Engineer: The target is a bacterial DUF2188 domain-containing protein, with this sequence: MGKNQHIVPQGDRWGVKGEGNSKCTSLHDTQKEAIDAGRDIAQNQQSELLIHGADGKIREKNSYGNDPFPPRG

The starting antibody Fv, numbered sequentially along each of VH and VL, is: VH: QVQLVQSGAEVKKPGSSVKVSCKASGYSFTKSIISWVRQAPGQGLEYLGIIILSLDLANYNEKFKGRVTITADKSTSTAYMELSSLRSEDTAVYYCARQEQDEENLEELKQVWGQGTMVTVSS VL: DVVMTQSPLSLPVTLGQPASISCRSSQSLLFGNGPVELYWFQQRPGQSPRRLIYEGSNRESGVPDRFSGSGSGTDFTLKISRVEAEDVGVYYCMQAIAAPATFGQGTKLEIK

A model of the two together, with the target as the first chain:
């Protein structure tokens, strides 16, 4: 199981942050772009994607831990 | 249950800094989001930033361009907001507010506000 | 920043009559299948704000049922079905779809 991925506000942008990491993996101009990037990571790592609003509150949780065909490689 | 008690009023000179505390009691501090909002006299509400305690992650309104620092001390369940390089237009009541980061139990969802801290910046 | 525009800014109301406050955002507050990122706050004279409505239409615990929120996309309304003396104060809408979170200018409700 990989790290859960958090979509978080970062200034006027949105960050993808692995749970327990001190820094975001990437920054994006829109929440949708950050969500798409974070989903790819969570799917590859068979973890959860936690989407925070601009106020920091968790708006959505998506679990990918039961994917029978994880990405190759 | 959850209460937020803020530090007392402050009078500051331009160019100095102020650090406002917000002590939480009751529910779990580490599952909280602490927000900071200010209100100049006779004006509306303005967002300063947040700290997501479970992630140790602060985020700031870019309007303040590095003048705001939001921190927390989990051992004392206290959040802090520091505003540096104070100007007269920073005169305002500063509020902290707490909410649960996860809304799975909606009947226990309650946003709680501190009493406010008046900060007056004058020469 | 997302601009939140409230109308009216001043709202004198007769006791027992309905009141309606409009809030318009400069962009949609709906993202995918997620909740509407629109919130309503009340600030009584001399008090801290309190949240009345979360996610567009849900009343906070302890908020009377005479308060209701509605709307979608960019246009939102807070209604008070029968105004009471304790409803005097300033009402704010807030968006949380885009950082930073932003508030409307406020609507001052007064008893006339």
């Amino acid at each position: 199981m990989g790290k859960n991925q958090h979509i978080v506000p970062q200034g006027d942008r949105w960050g993808v942050k692995g749970e327990g990491n001190s820094k975001c993996t990437s920054l994006h101009d829109t929440q949708k772009e950050a969500i798409d990037a974070g989903r790819d990571i969570a799917q590859n790592q068979q973890s959860e994607l936690l989407i925070h609003g601009a106020d920091g509150k968790i708006r959505e949780k998506n679990s990918y831990g039961n994917d029978p065909f994880p990405p190759r490689g | 249950q959850v209460q937020l008690v803020q530090s007392g009023a402050e009078v500051k000179k331009p160019g100095s800094s102020v650090k406002v505390s917000c002590k939480a009691s009751g529910y779990s501090f580490t599952k909280s989001i602490i927000s900071w909002v200010r209100q100049a006299p006779g004006q509306g509400l303005e967002y300063l930033g947040i700290i997501i305690l479970s992630l140790d992650l602060a985020n700031y309104n870019e309007k303040f361009k590095g003048r705001v620092t939001i921190t927390a001390d989990k051992s004392t369940s206290t959040a802090y907001m520091e505003l540096s390089s104070l100007r007269s237009e920073d005169t305002a009541v500063y509020y902290c507010a707490r909410q649960e980061q996860d809304e799975e139990n909606l009947e226990e969802l309650k946003q709680v506000w501190g009493q406010g801290t008046m900060v007056t910046v004058s020469s | 920043d997302v601009v939140m525009t409230q109308s009216p800014l001043s709202l004198p109301v007769t006791l027992g009559q309905p009141a309606s406050i409009s809030c318009r955002s400069s962009q949609s507050l709906l993202f995918g299948n997620g909740p509407v990122e629109l919130y309503w706050f009340q600030q009584r004279p001399g008090q801290s704000p309190r949240r009345l409505i979360y996610e567009g239409s849900n009343r906070e615990s302890g908020v009377p049922d005479r308060f209701s929120g509605s709307g979608s996309g960019t246009d939102f309304t807070l209604k008070i079905s029968r105004v009471e003396a304790e409803d005097v104060g300033v009402y704010y809408c807030m968006q949380a779809i885009a950082a930073p979170a932003t508030f409307g200018q406020g609507t001052k409700l007064e008893i006339k």

Analyst: All structures and effects on binding here are computed predictions, not measurements.

Engineer: What does VH L55→W / VL E37→Q do?

Analyst: Computed binding drops sharply. In CDR-H2, tryptophan keeps leucine's contact with target H6 and extends to E19 and H52. In CDR-L1, glutamine still lies against target R59, but a hydrogen bond replaces the salt bridge. Either the lost charge pair or the bulky ring could be responsible.

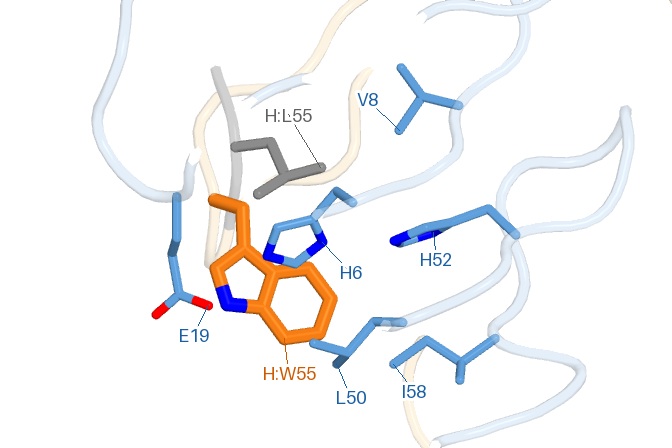
VH L55→W near target H6, E19 and H52, with the old side chain gray, the new one orange and target residues blue. Here and below, any dashes link polar atoms that lie close in one sampled model; the text counts only contacts that most of the models share.

Engineer: How about VL I97→V, in CDR-L3?

Analyst: Predicted binding is about the same. Isoleucine only grazes target W14 and A54, and the shorter valine grazes W14 and Q31, so there seems little to lose. The starting design remains the reference.

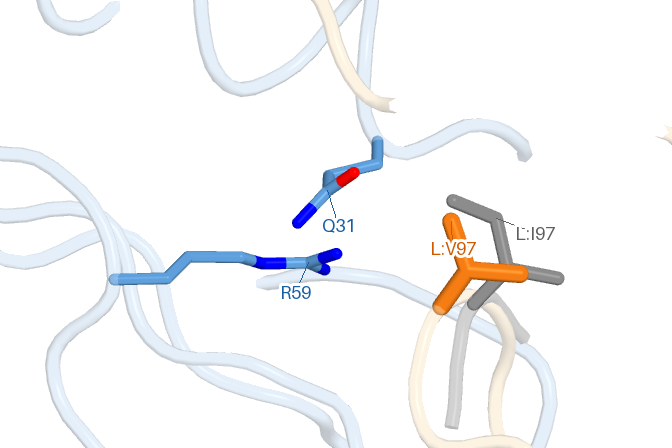
VL I97→V, shown with target Q31 and R59.

Engineer: What comes of VH I33→L / VH E103→K / VL Y39→I?

Analyst: Computed binding hardly moves. Leucine in CDR-H1 covers target G56 and K57 as isoleucine does. Lysine in CDR-H3 gives up the salt bridge to target K57, and isoleucine in CDR-L1 loses the hydrogen bond to target R59. Those bonds may be dispensable, or a new contact between VH D102 and target I58 may compensate.

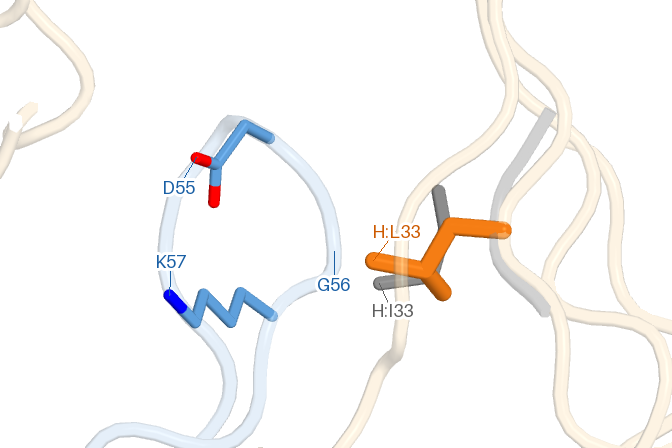
VH I33→L beside target D55, G56 and K57.

Engineer: And VL E37→R on its own?

Analyst: It is predicted to bind worse. Arginine still rests against target R59, but two positive charges now face each other where there was a salt bridge. VL E55 picks up a salt bridge to that arginine, apparently without making up the loss. This suggests that VL 37 is best left acidic.

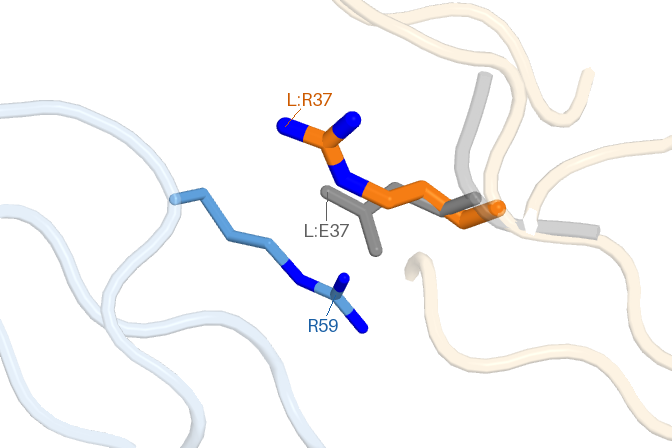
VL E37→R next to target R59.

Engineer: What happens with VL A101→V?

Analyst: Computed binding goes up, and this becomes the reference. The CDR-L3 alanine has no consistent contact with the target, whereas valine reaches A54 and D55 in a target loop. Its extra methyl groups probably fill a small gap.

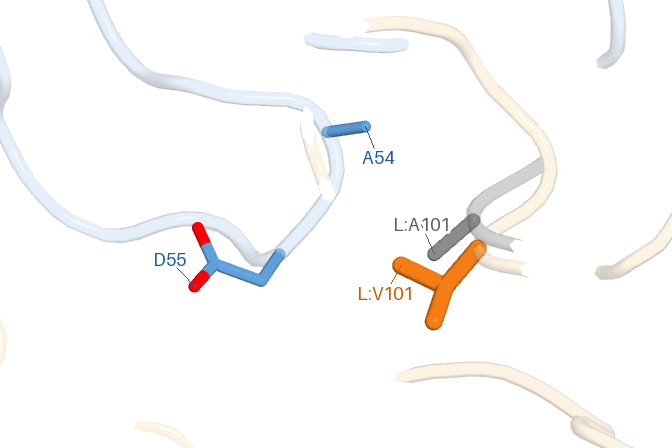
VL A101→V with target A54 and D55.

Engineer: On that background, what about VH L57→F / VH E100→P?

Analyst: The pair is predicted to bind better, and both are carried forward. In CDR-H2, leucine meets target V8 and K17, while phenylalanine also covers Q10 and C24, its flat ring plausibly suiting this surface made largely of strands. Proline, like the glutamate before it, only brushes target K57, though it might stiffen CDR-H3. The trial cannot divide the credit.

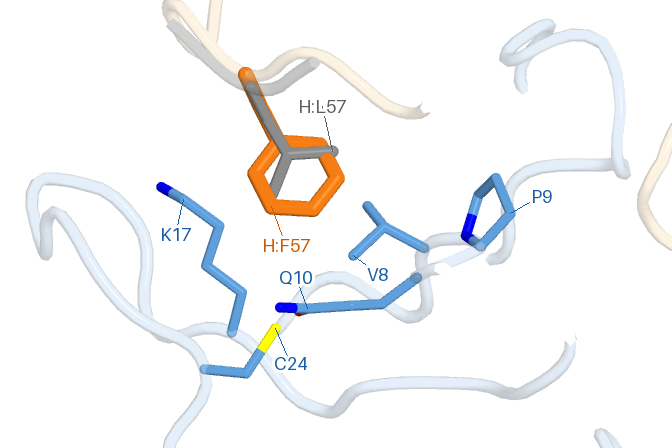
VH L57→F among target V8, Q10, K17 and C24.

Engineer: How does VH I33→P / VH I52→V / VH E103→Y fare?

Analyst: Far worse than the reference in predicted binding. VH 33 lets go of target G56 and K57, and VH 52, in CDR-H2, also leaves G56. Tyrosine trades the salt bridge with target K57 for contacts with H52 and I58 and hydrogen bonds to H52 and the G56 backbone. The backbone pairing of VH Q101 with target I58 disappears too. Losing the close fit around the target's glycine may outweigh the additions, but no single substitution can be blamed.

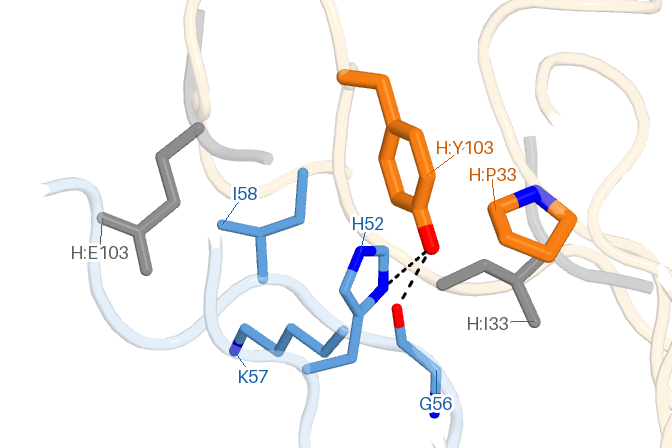
VH E103→Y and VH I33→P near target H52, G56, K57 and I58, with the old binder laid onto the new pose.

Engineer: What is the effect of VH D102→N / VL F31→Y?

Analyst: Computed binding stays roughly level. In CDR-H3, asparagine has a fainter contact with target I58 than aspartate does. In CDR-L1, tyrosine keeps target I51 and R59, leaves Q31 and hydrogen-bonds to E60. The effects may be small or may cancel, and neither substitution is kept.

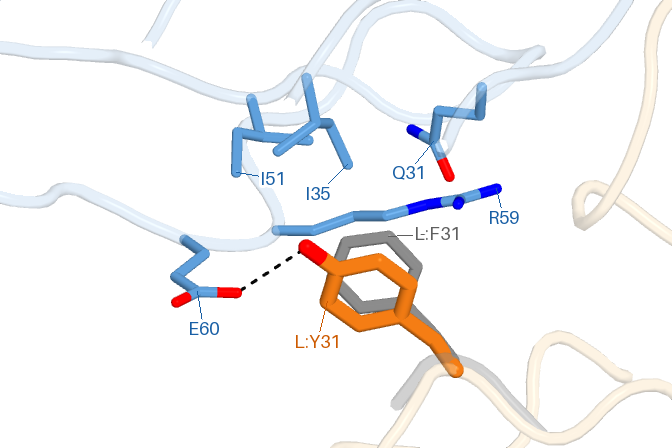
VL F31→Y with target Q31, I51, R59 and E60.

Engineer: And VH I50→Y / VH E103→Q?

Analyst: Computed binding goes down. The CDR-H2 isoleucine sits against target D55, while tyrosine spreads across A54, D55 and G56, hydrogen-bonding to the backbone of A54 and G56. Glutamine loses the salt bridge to target K57. Since an earlier trial tolerates losing that bridge, the ring may be a poor fit despite its added contacts, though it is not tested alone.

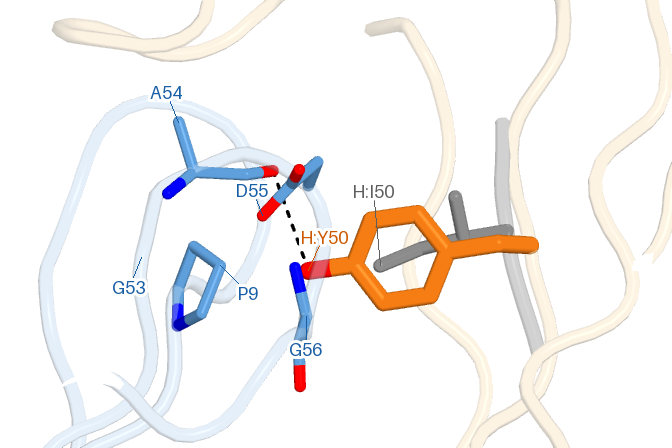
VH I50→Y alongside target A54, D55 and G56.

Engineer: What does VH Q99→Y do in CDR-H3?

Analyst: It makes little difference to predicted binding. Glutamine hydrogen-bonds to target D55, and tyrosine leans on the same residue and bonds to its backbone. That looks like an even exchange, and the reference stands.

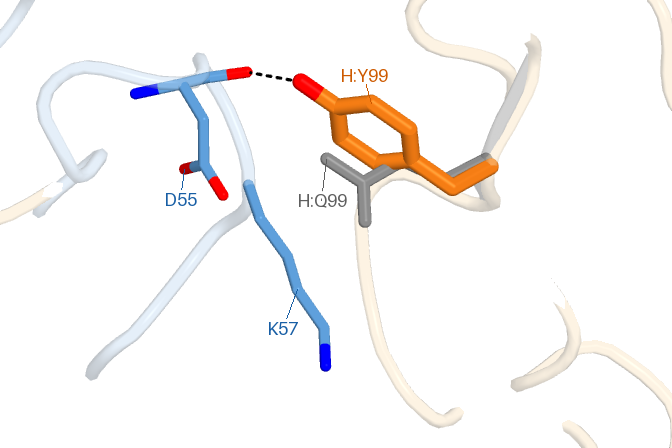
VH Q99→Y near target D55 and K57.

Engineer: How about VH F57→M / VL Y39→F / VL A98→F?

Analyst: That variant is predicted to bind worse. Methionine retains target V8 but loses Q10, K17 and C24. Without its hydroxyl, VL 39 no longer hydrogen-bonds to target R59. VL 98, in CDR-L3, stays at the fringe near target A54 despite its larger size. The result fits a preference for a ring at VH 57 without isolating it.

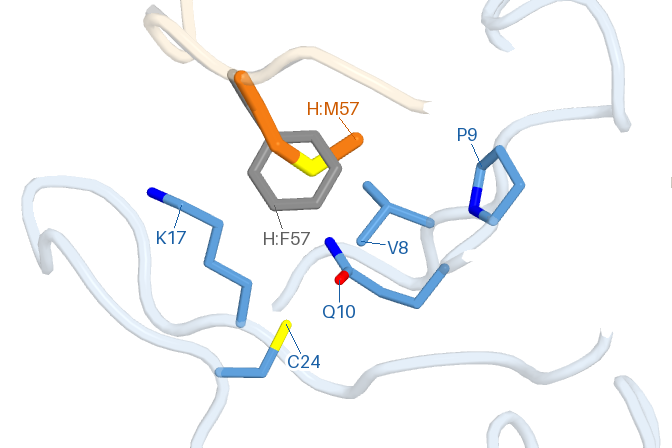
VH F57→M with target V8, Q10, K17 and C24.

Engineer: What happens with VL V101→H?

Analyst: Computed binding falls. Histidine touches target A54 and D55, as valine does, and even adds hydrogen bonds to their backbone, so the contacts alone do not explain it. Perhaps alanine underfills this space, histidine is too large or polar for it, and valine fits.

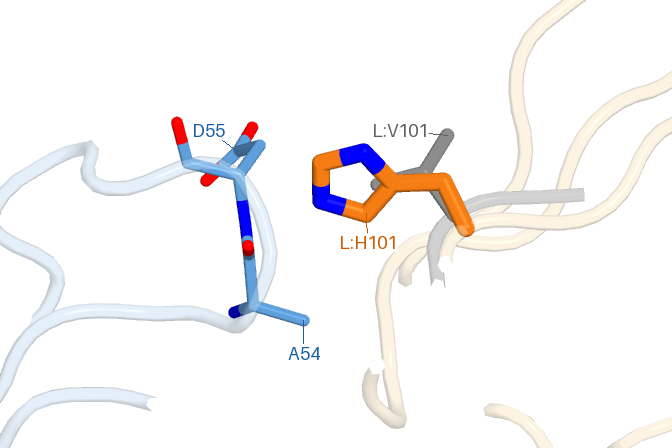
VL V101→H beside target A54 and D55.

Engineer: And VL P35→L / VL G56→A / VL A99→P?

Analyst: Computed binding rises, and all three join the reference. Leucine in CDR-L1 turns a glancing contact with target R59 into a firm one. Proline in CDR-L3 settles against target P9, D12, W14 and A54, an area that alanine only skims. VL 56, in CDR-L2, has no lasting contact either way. Meanwhile VL N33 gains a hydrogen bond to the backbone of target R59, and VH E103 loses its salt bridge to target K57. Closer nonpolar packing is a plausible cause, with each substitution's share unknown.

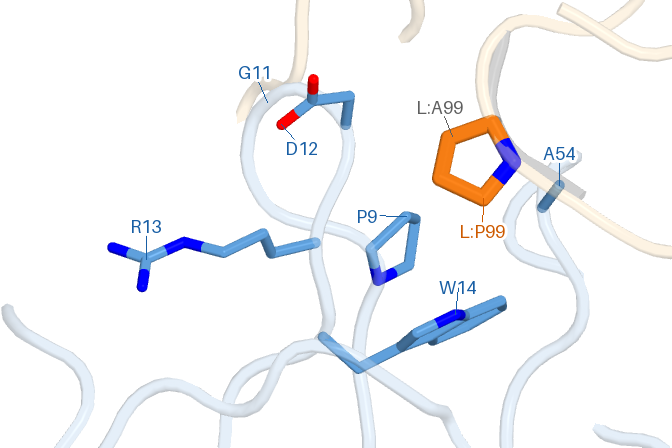
VL A99→P among target P9, D12, W14 and A54.

Engineer: What comes of VL A96→F, in CDR-L3?

Analyst: The prediction is for worse binding. Phenylalanine preserves alanine's backbone hydrogen bond with target A54 and its contact with D55, but VL V101 loses touch with that aspartate. The ring probably disturbs a snug fit around the loop.

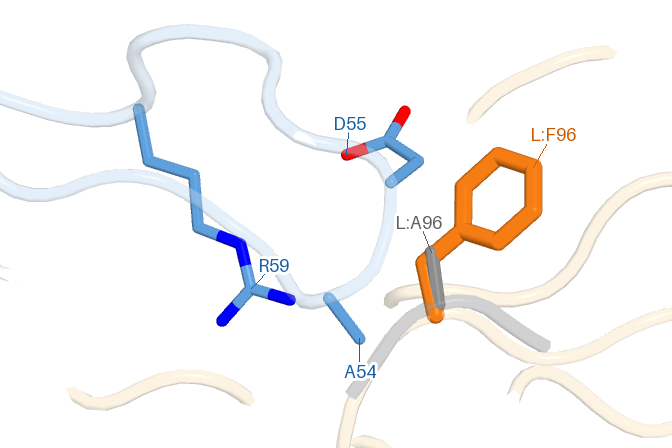
VL A96→F with target A54, D55 and R59.

Engineer: How does VL F31→N fare?

Analyst: Computed binding is essentially unchanged. Phenylalanine lies against target I51 and R59, whereas asparagine only just reaches R59. Nearby VL N33 gains a contact and a hydrogen bond with target E60, which may offset the loss. The reference keeps phenylalanine.

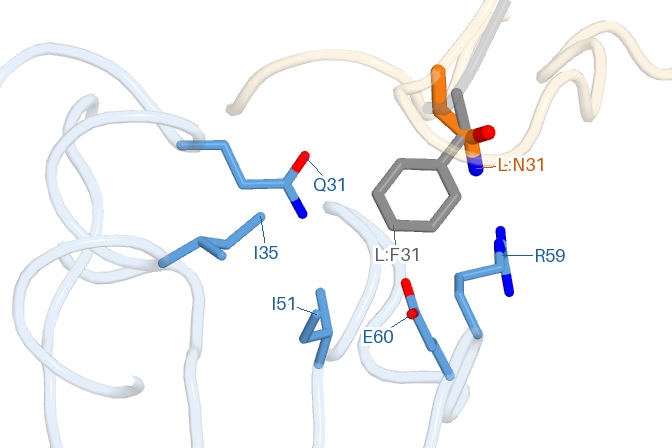
VL F31→N near target I51, R59 and E60.

Engineer: Which design is best overall?

Analyst: The one carrying VH L57→F / VH E100→P and VL P35→L / VL G56→A / VL A99→P / VL A101→V. It is predicted to bind far better than the start, with a confidently modelled interface. Its sequence is: VH: QVQLVQSGAEVKKPGSSVKVSCKASGYSFTKSIISWVRQAPGQGLEYLGIIILSLDFANYNEKFKGRVTITADKSTSTAYMELSSLRSEDTAVYYCARQPQDEENLEELKQVWGQGTMVTVSS VL: DVVMTQSPLSLPVTLGQPASISCRSSQSLLFGNGLVELYWFQQRPGQSPRRLIYEASNRESGVPDRFSGSGSGTDFTLKISRVEAEDVGVYYCMQAIAPPVTFGQGTKLEIK

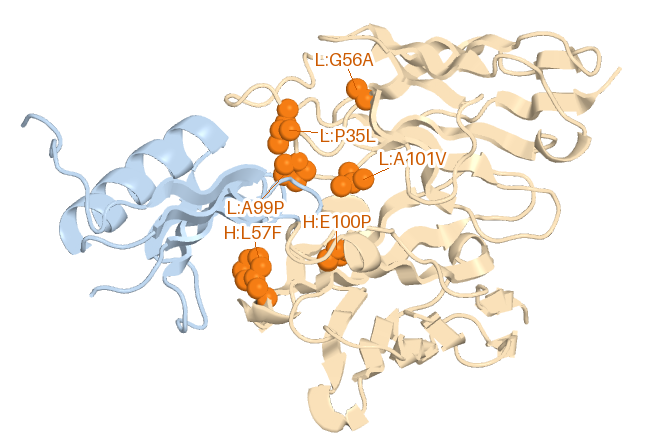
The whole final complex, with the target pale blue, the binder pale orange and side chains that differ from the start as orange spheres.

Engineer: So what does this target want from a binder?

Analyst: The predictions favor a close fit around the target loop from A54 to I58. Aliphatic side chains line it at VH I33, I50 and I52 and at VL A96 and V101, supported by backbone hydrogen bonds from VL A96 and VH Q101. Target R59 favors an acidic partner at VL 37. With less certainty, because they come from combined substitutions, the predictions also favor an aromatic ring at VH 57 over target V8 and K17, leucine at VL 35 and proline at VL 99. There is more freedom at VL 31, VL 97 and VH 99, and the salt bridge from VH E103 appears optional.

They argue against a positive charge at VL 37, against rings at VL 96, VL 101 and probably VH 50, and tentatively against withdrawing VH 33 and 52 from target G56. Around that loop, a side chain of suitable size seems to matter more than extra hydrogen bonds.